# Mutating a minibinder against a bacterial DUF4279 protein

A phenylalanine stood out on one strand of the target, a bacterial DUF4279 domain-containing protein. Aromatic side chains of a 91-residue helical minibinder gathered around it in the starting model. All structures and outcomes here are computational predictions, and none comes from an assay.

Target sequence: MLNNSIEVTFYMESNDYINMREIDKILNIKNAEFYSKGDLFTSPNKKVQFIIEHSYYSFGIDKEENLNEKINKIMQKIEDIKKNLNYIFKKYKLNKELIIYSWANDEATREYKISLKQIQLLSELGIELKIIHYNI

Starting binder sequence: MTMKDKIRESFRELGEKAGIEPDSDLYRHIDLALNQAQKEGIITSNPRWSMFRFLTRSRLLAHFLHPNGLADFAWTLFEEFVERYAGEEEN

Folding the sequences together gives this model.
Amino acid sequence: MLNNSIEVTFYMESNDYINMREIDKILNIKNAEFYSKGDLFTSPNKKVQFIIEHSYYSFGIDKEENLNEKINKIMQKIEDIKKNLNYIFKKYKLNKELIIYSWANDEATREYKISLKQIQLLSELGIELKIIHYNI
Amino acid sequence: MTMKDKIRESFRELGEKAGIEPDSDLYRHIDLALNQAQKEGIITSNPRWSMFRFLTRSRLLAHFLHPNGLADFAWTLFEEFVERYAGEEEN
Repeated sequence: MLNNSIEVTFYMESNDYINMREIDKILNIKNAEFYSKGDLFTSPNKKVQFIIEHSYYSFGIDKEENLNEKINKIMQKIEDIKKNLNYIFKKYKLNKELIIYSWANDEATREYKISLKQIQLLSELGIELKIIHYNI
Repeated sequence: MTMKDKIRESFRELGEKAGIEPDSDLYRHIDLALNQAQKEGIITSNPRWSMFRFLTRSRLLAHFLHPNGLADFAWTLFEEFVERYAGEEEN
């Protein structure tokens, strides 16, 4: 059932209250997931409620067919909103990560290509790169 | 019992309830996701926060719950987990 797959997600988080609804208005990213510390979370089945303990904001690439396309797509999104990200990152103290998830059930070689320009963008914005590989 | 162990047991109970075989790779895959979540600091001593973040931030867990028909039950699992362990928490 599990197939070889790659996902790429940008994630930012704080232990402090940050109004993530305002950040979402600034970033205007379709399908972003976010909560502010103190928000009341209601689960999709409506049976569970509790108070969110950290502020966070994340988005990923919904559907692409190969790893380098997913990386290039999310990096282009980050570049497109660079000015807004700089504003946000100067205003708020955030842990910021770009995460590449990879899982595979074969021994094929995997290549993660991140161009020099993309590395420079991550460095300029203070975004940490994390690669997580599951050998399933 | 560690928080990781509590979460593992809860997913084993979910799998059993859903008719998943005890030797299914599902449980090994859940362990992989739990180990990574622990390394990332997602799993803490807070039962509500730990299970919430595990359910919402673990891409590996999400990736295989759907094909096994367990995605709809994940939030019922969360409710049961909170009822079982949050009353034992001292804040």

Each round mutated the best design so far and was judged against it. Mutations always refer to the binder.

## Round 1: p.Arg48Ala

The p.Arg48Ala variant gave a large gain in predicted affinity. On helix 3, arginine had only grazed target Phe50, whereas alanine packed against the ring. Binder Glu40 also gained a salt bridge to target Lys130, and binder His63 a hydrogen bond to target Ser5. Removing a long, charged side chain may have let the binder sit closer. Ala48 was carried forward.

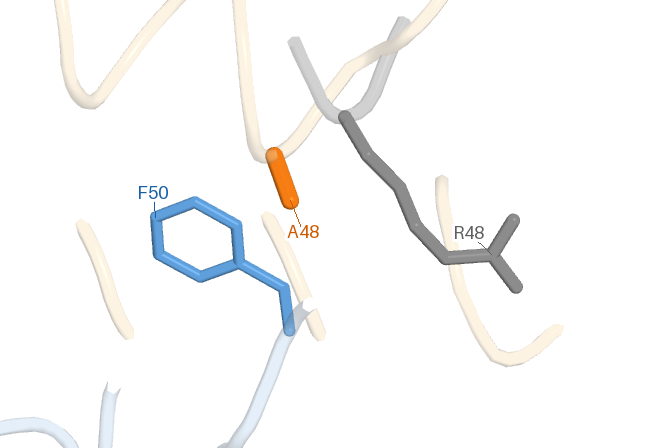
The p.Arg48Ala site beside target Phe50, with the old side chain gray, the new one orange and the target blue. Here and below, any dashes link polar atoms that lie close in one sampled model; the text follows the consensus of the predictions, so the two can differ.

## Round 2: p.Phe78Met

Against the target, p.Phe78Met was predicted to perform worse than the best design so far. Phenylalanine on helix 5 had covered target Ser43, Val48 and Phe50, but methionine reached only Phe50. A flexible chain probably filled this patch less well than a broad ring. Phe78 stayed.

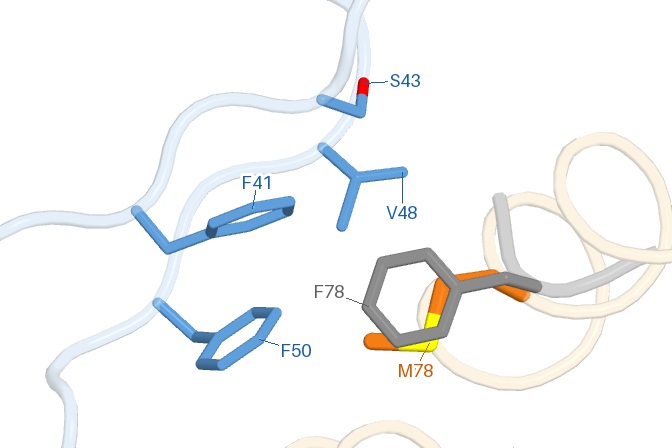
The p.Phe78Met site with target Phe41, Ser43, Val48 and Phe50.

## Round 3: p.Ala48Pro, p.Ser58Gly and p.Arg59Pro

Together, p.Ala48Pro, p.Ser58Gly and p.Arg59Pro marked a regression in predicted binding and were dropped. Binder Pro48 still met target Phe50, and the loop residue Gly58 remained peripheral. Binder Pro59 gave up arginine's salt bridge to target Glu7 but lay against Tyr101 and Trp103. Proline restricts a backbone and glycine loosens it, so backbone shape may have suffered, though no mutation was isolated.

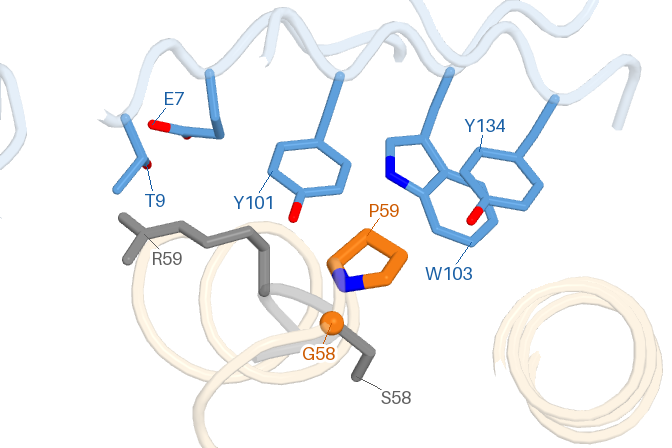
The p.Arg59Pro and p.Ser58Gly sites with target Glu7, Tyr101 and Trp103.

## Round 4: p.Gln36Asp and p.Ala62Ile

For p.Gln36Asp with p.Ala62Ile, binding was expected to fall sharply. Glutamine on helix 2 had spanned target Ile132 and Tyr134; the shorter aspartate hydrogen-bonded to Tyr134 but left Ile132. Binder Ile62 made no lasting target contact. Either a charge beside hydrophobic residues or added bulk in helix 4 could have been responsible. Neither mutation was kept.

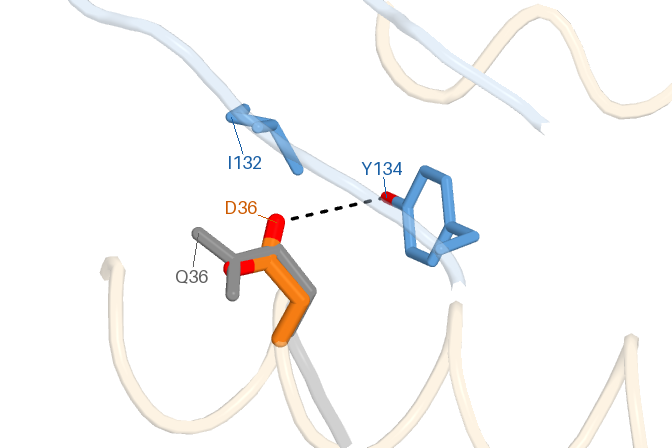
The p.Gln36Asp site with target Ile132 and Tyr134.

## Round 5: p.Arg59Pro and p.Pro67Ala

Combining p.Arg59Pro and p.Pro67Ala brought a gain in predicted affinity, and both were carried forward. Binder Pro59 traded the salt bridge for packing across target Glu7, Tyr101 and Trp103. Binder position 67 had no stable target contact before or after. Proline generally suits the start of a helix better than its later turns, so either change to helix 4 might have helped.

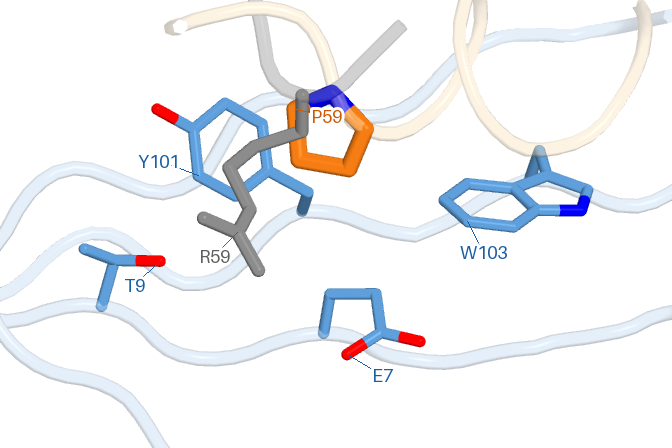
The p.Arg59Pro site with target Glu7, Thr9, Tyr101 and Trp103.

## Round 6: p.Ala48Pro and p.Phe52Val

With p.Ala48Pro and p.Phe52Val, the binder was predicted to perform far worse than the best design so far. Binder Phe52 had touched target Tyr35, Phe41, Phe50 and Ile52, and valine lost Tyr35 and Ile52. Reduced hydrophobic coverage was a plausible cause, but proline, though still against target Phe50, may have contributed. Both were discarded.

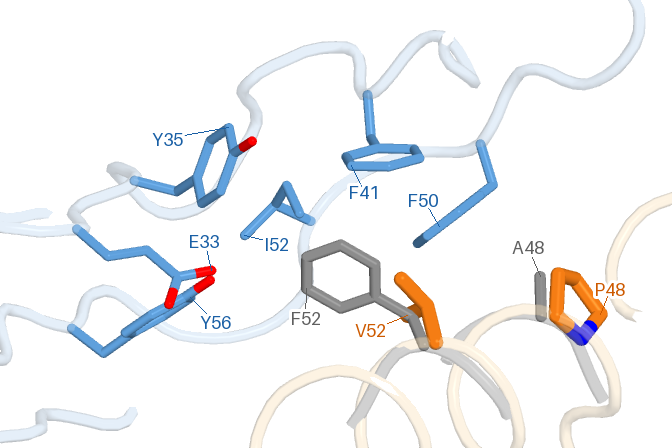
The p.Phe52Val and p.Ala48Pro sites with target Tyr35, Phe41, Phe50 and Ile52.

## Round 7: p.Met3Lys, p.Ala74Leu and p.Trp75Met

The set p.Met3Lys, p.Ala74Leu and p.Trp75Met was a step back in computed binding and was not retained. Binder positions 3 and 74 did not engage the target. Tryptophan had rested on target Phe41 and Pro44, while methionine kept only Pro44. Lost aromatic packing may have mattered, as may changes within the binder's fold.

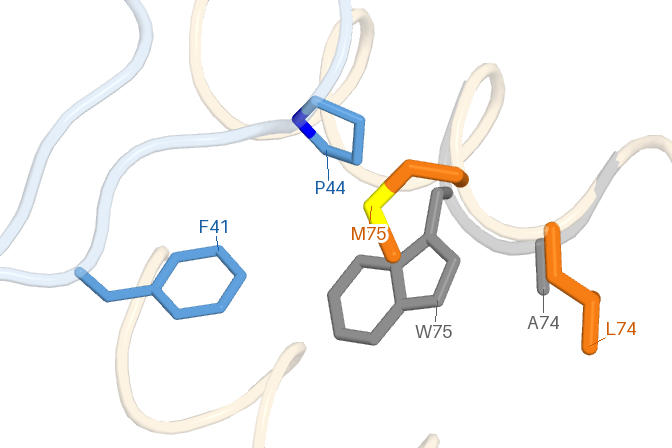
The p.Trp75Met and p.Ala74Leu sites with target Phe41 and Pro44.

## Round 8: p.Arg28Trp, p.Ala48Tyr and p.Trp49Lys

For p.Arg28Trp, p.Ala48Tyr and p.Trp49Lys, binding was expected to drop steeply. The variant could not be placed reliably on the target, so its contacts offered no explanation. Binder Trp49 had covered target Phe50, Ile52, Glu53 and His54; removing that ring while enlarging its neighbour may have spoiled the fit. None was kept.

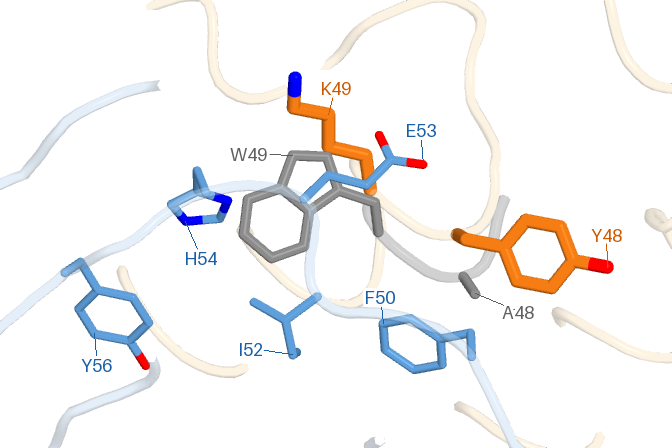
The p.Trp49Lys and p.Ala48Tyr sites with target Phe50, Ile52, Glu53 and His54.

## Round 9: p.His29Phe, p.Arg53Pro and p.Glu83Asp

The variant carrying p.His29Phe, p.Arg53Pro and p.Glu83Asp showed a large loss of predicted affinity and was set aside. Binder Phe29 preserved contact with target Ile136. Binder Asp83 lost glutamate's salt bridge to target Lys47 and its packing on Val48. Binder Arg53 had made only marginal contact, but proline inside helix 3 may have distorted that central helix. These effects could not be separated.

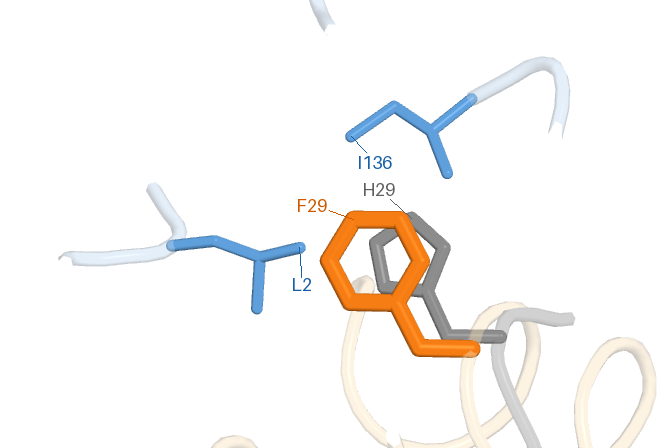
The p.His29Phe site with target Leu2 and Ile136.

## Round 10: p.Trp49Thr

Against the target, p.Trp49Thr was predicted to do worse than the best design so far. Threonine hydrogen-bonded to target Glu53 but no longer reached Phe50, Ile52 or His54. The new polar contact apparently could not repay the loss of tryptophan's broad surface. Trp49 stayed.

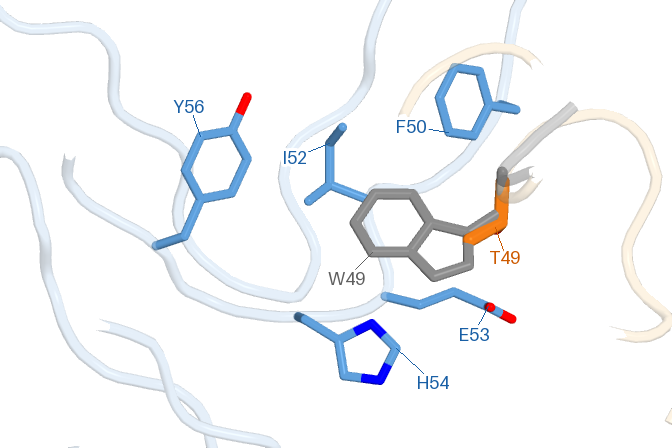
The p.Trp49Thr site with target Phe50, Ile52, Glu53 and His54.

## Round 11: p.Trp49Val and p.Pro59Trp

The pair p.Trp49Val and p.Pro59Trp was a major regression in modelled binding and was dropped. Valine held target Phe50 and Glu53 but lost Ile52 and His54. Despite its size, binder Trp59 met only target Tyr101, losing Glu7 and Trp103. Either site could explain the result; a larger side chain did not guarantee wider contact.

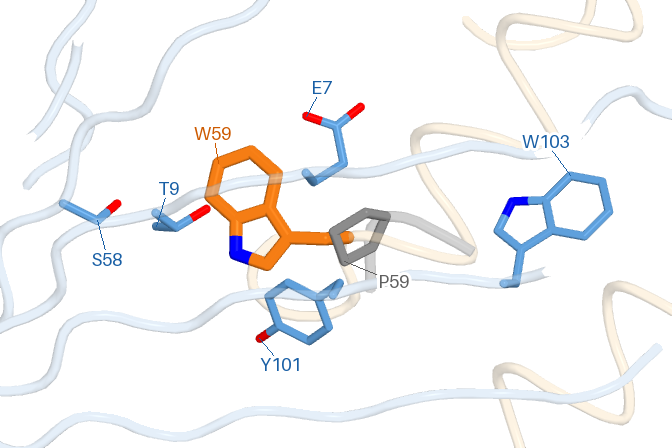
The p.Pro59Trp site with target Glu7, Tyr101 and Trp103.

## Round 12: p.Phe64Ala, p.His66Glu and p.Glu83Tyr

For p.Phe64Ala, p.His66Glu and p.Glu83Tyr, binding was expected to rise, and all three were carried forward. Binder Glu66 formed a salt bridge with target Lys63, where histidine had lacked a partner. Binder Tyr83 replaced a salt bridge to target Lys47 with a hydrogen bond to its backbone, and lay along Lys47 and Val48. Binder Ala64 gave up packing on target Ile136. The new contacts may have outweighed the losses, but credit belonged to the set.

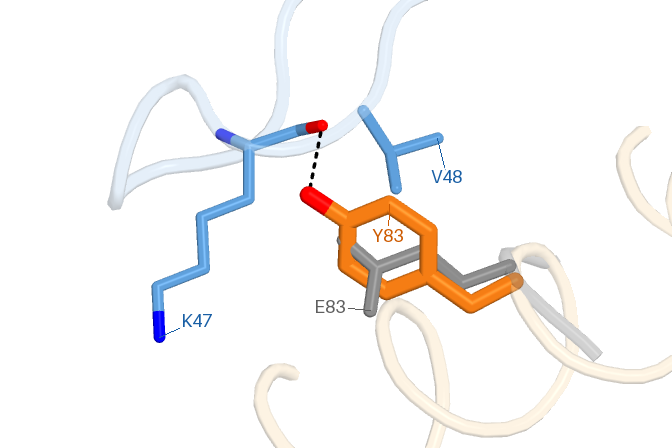
The p.Glu83Tyr site with target Lys47 and Val48.

## Round 13: p.Phe52Tyr

The p.Phe52Tyr variant left predicted affinity roughly at parity. The ring still met target Phe41, Phe50 and Ile52, and its hydroxyl bonded to Glu33 and Tyr56, but Tyr35 packing disappeared. The new bonds perhaps only offset that loss and the cost of taking a hydroxyl out of water. Phe52 stayed.

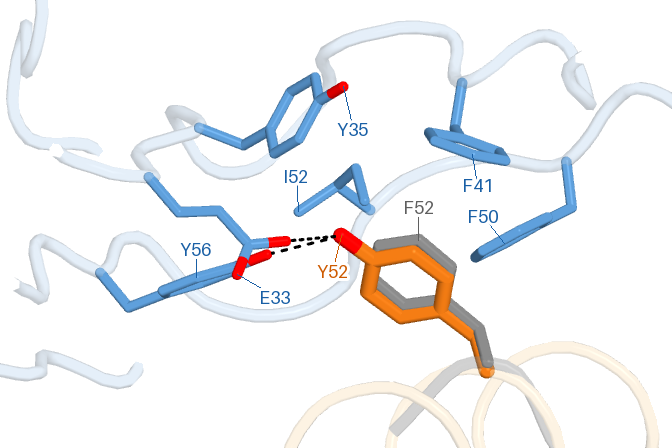
The p.Phe52Tyr site with target Glu33, Tyr35, Phe41, Phe50, Ile52 and Tyr56.

## Round 14: p.Leu60Ser and p.Glu79Tyr

With p.Leu60Ser and p.Glu79Tyr, predicted performance was far worse than for the best design so far. Serine still touched target Trp103 and Tyr134 but offered less hydrophobic surface. Tyrosine lost glutamate's hydrogen bonds to target Ser43 and Asn45, and binder Tyr83 also let go of that loop. Both changes were plausibly costly, and neither was kept.

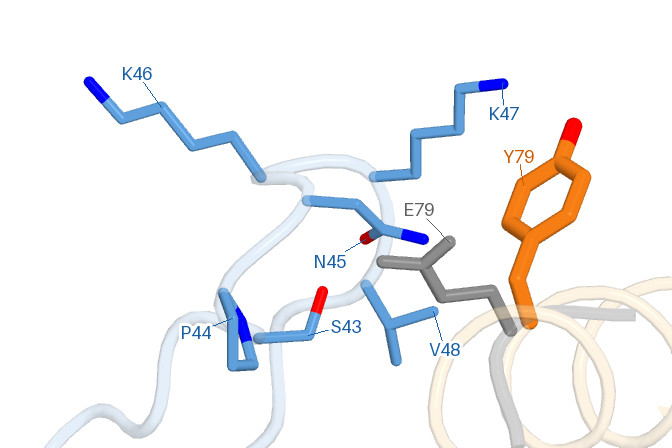
The p.Glu79Tyr site with the target loop from Ser43 to Val48.

## Round 15: p.Thr76Ser

The mutation p.Thr76Ser made essentially no change to predicted binding. Both side chains merely brushed target Asn45, suggesting that threonine's methyl group mattered little, even though binder Tyr83 slipped off target Val48. Thr76 stayed.

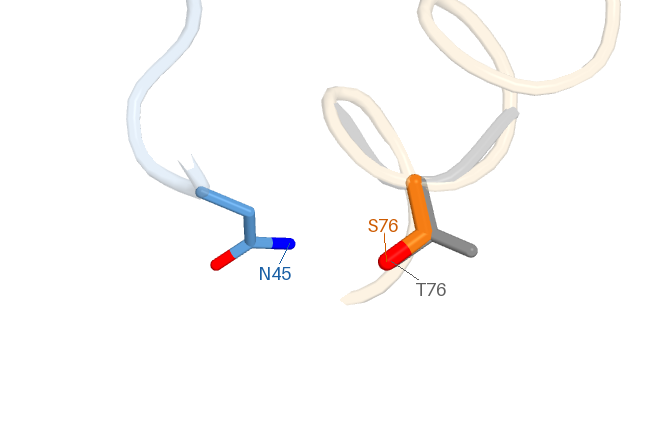
The p.Thr76Ser site with target Asn45.

## Round 16: p.Leu60Phe

For p.Leu60Phe, binding was expected to hold about level. Phenylalanine kept target Trp103 and Tyr134 and added Leu2 and Ile136. However, binder Leu32 lost target Ile136 and binder Pro59 lost target Trp103, so the ring seemed mainly to redistribute packing. Leu60 stayed.

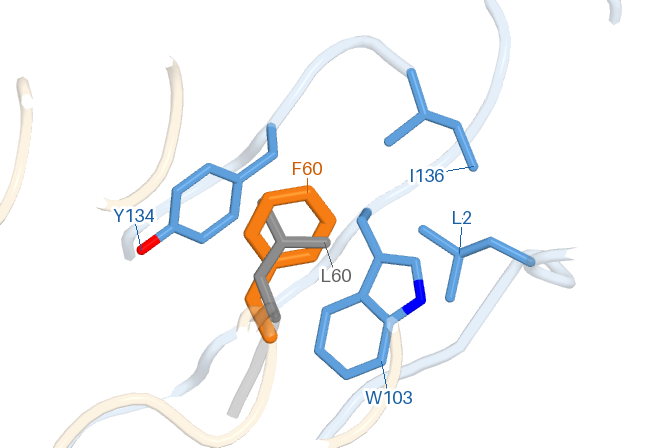
The p.Leu60Phe site with target Leu2, Trp103, Tyr134 and Ile136.

## Round 17: p.Thr56Arg, p.Glu66Lys and p.Tyr83Glu

Combining p.Thr56Arg, p.Glu66Lys and p.Tyr83Glu gave near parity in predicted affinity. Binder Arg56 gained a salt bridge to target Glu33, while binder Lys66 lost the bridge to target Lys63. Binder Glu83 retained target Val48 but not Lys47. Gains and losses may have cancelled, and the set was not adopted.

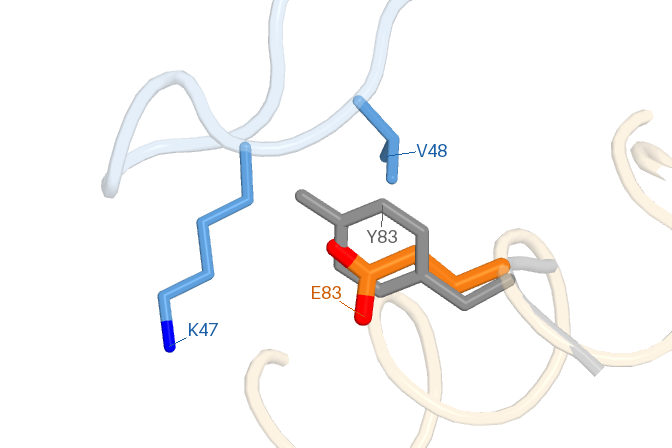
The p.Tyr83Glu site with target Lys47 and Val48.

## Round 18: p.Ala67Glu

Against the target, p.Ala67Glu was predicted to perform on par with the best design so far. Alanine had skimmed target Met1 and Leu2; glutamate packed against both and hydrogen-bonded to the Met1 backbone. Chain ends are often mobile, which may have limited the value of these contacts. Ala67 stayed.

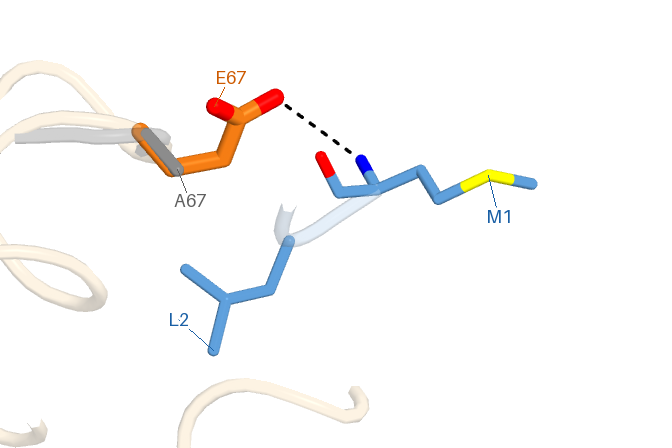
The p.Ala67Glu site with target Met1 and Leu2.

## The resulting design

The best design overall came from round 12 and was predicted to bind far better than the start. It carried p.Arg48Ala, p.Arg59Pro, p.Phe64Ala, p.His66Glu, p.Pro67Ala and p.Glu83Tyr.

Final binder sequence: MTMKDKIRESFRELGEKAGIEPDSDLYRHIDLALNQAQKEGIITSNPAWSMFRFLTRSPLLAHALEANGLADFAWTLFEEFVYRYAGEEEN

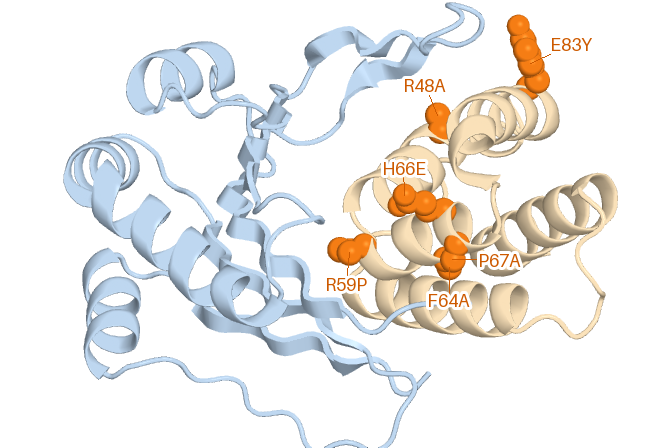
The whole final complex, with the target pale blue, the binder pale orange and side chains that differ from the start as orange spheres.

## What this target wants from a binder

Around target Phe41, Phe50 and Ile52, the predictions favored a small alanine at binder position 48 and aromatic rings at 49, 52, 75 and 78. Single mutations supported Ala48, Trp49 and Phe78, and showed that position 52 accepted phenylalanine or tyrosine. Support for Trp75 came only from a combined change.

Against target Tyr101, Trp103 and Tyr134, the favored designs placed binder Pro59, a hydrophobic leucine or phenylalanine at 60, and Gln36. Along the target loop from Ser43 to Val48, they used binder Glu79 for hydrogen bonds and Tyr83 for packing and a backbone bond, while binder Glu66 paired with target Lys63 elsewhere. These preferences rested mostly on grouped mutations and were less certain.

The predictions argued against shrinking the central aromatics and, more tentatively, against short polar residues at binder positions 36 and 60 or proline in helix 3. Extra hydrogen bonds alone did not raise predicted affinity. The favored binder kept its broad hydrophobic coverage and arranged polar contacts around it.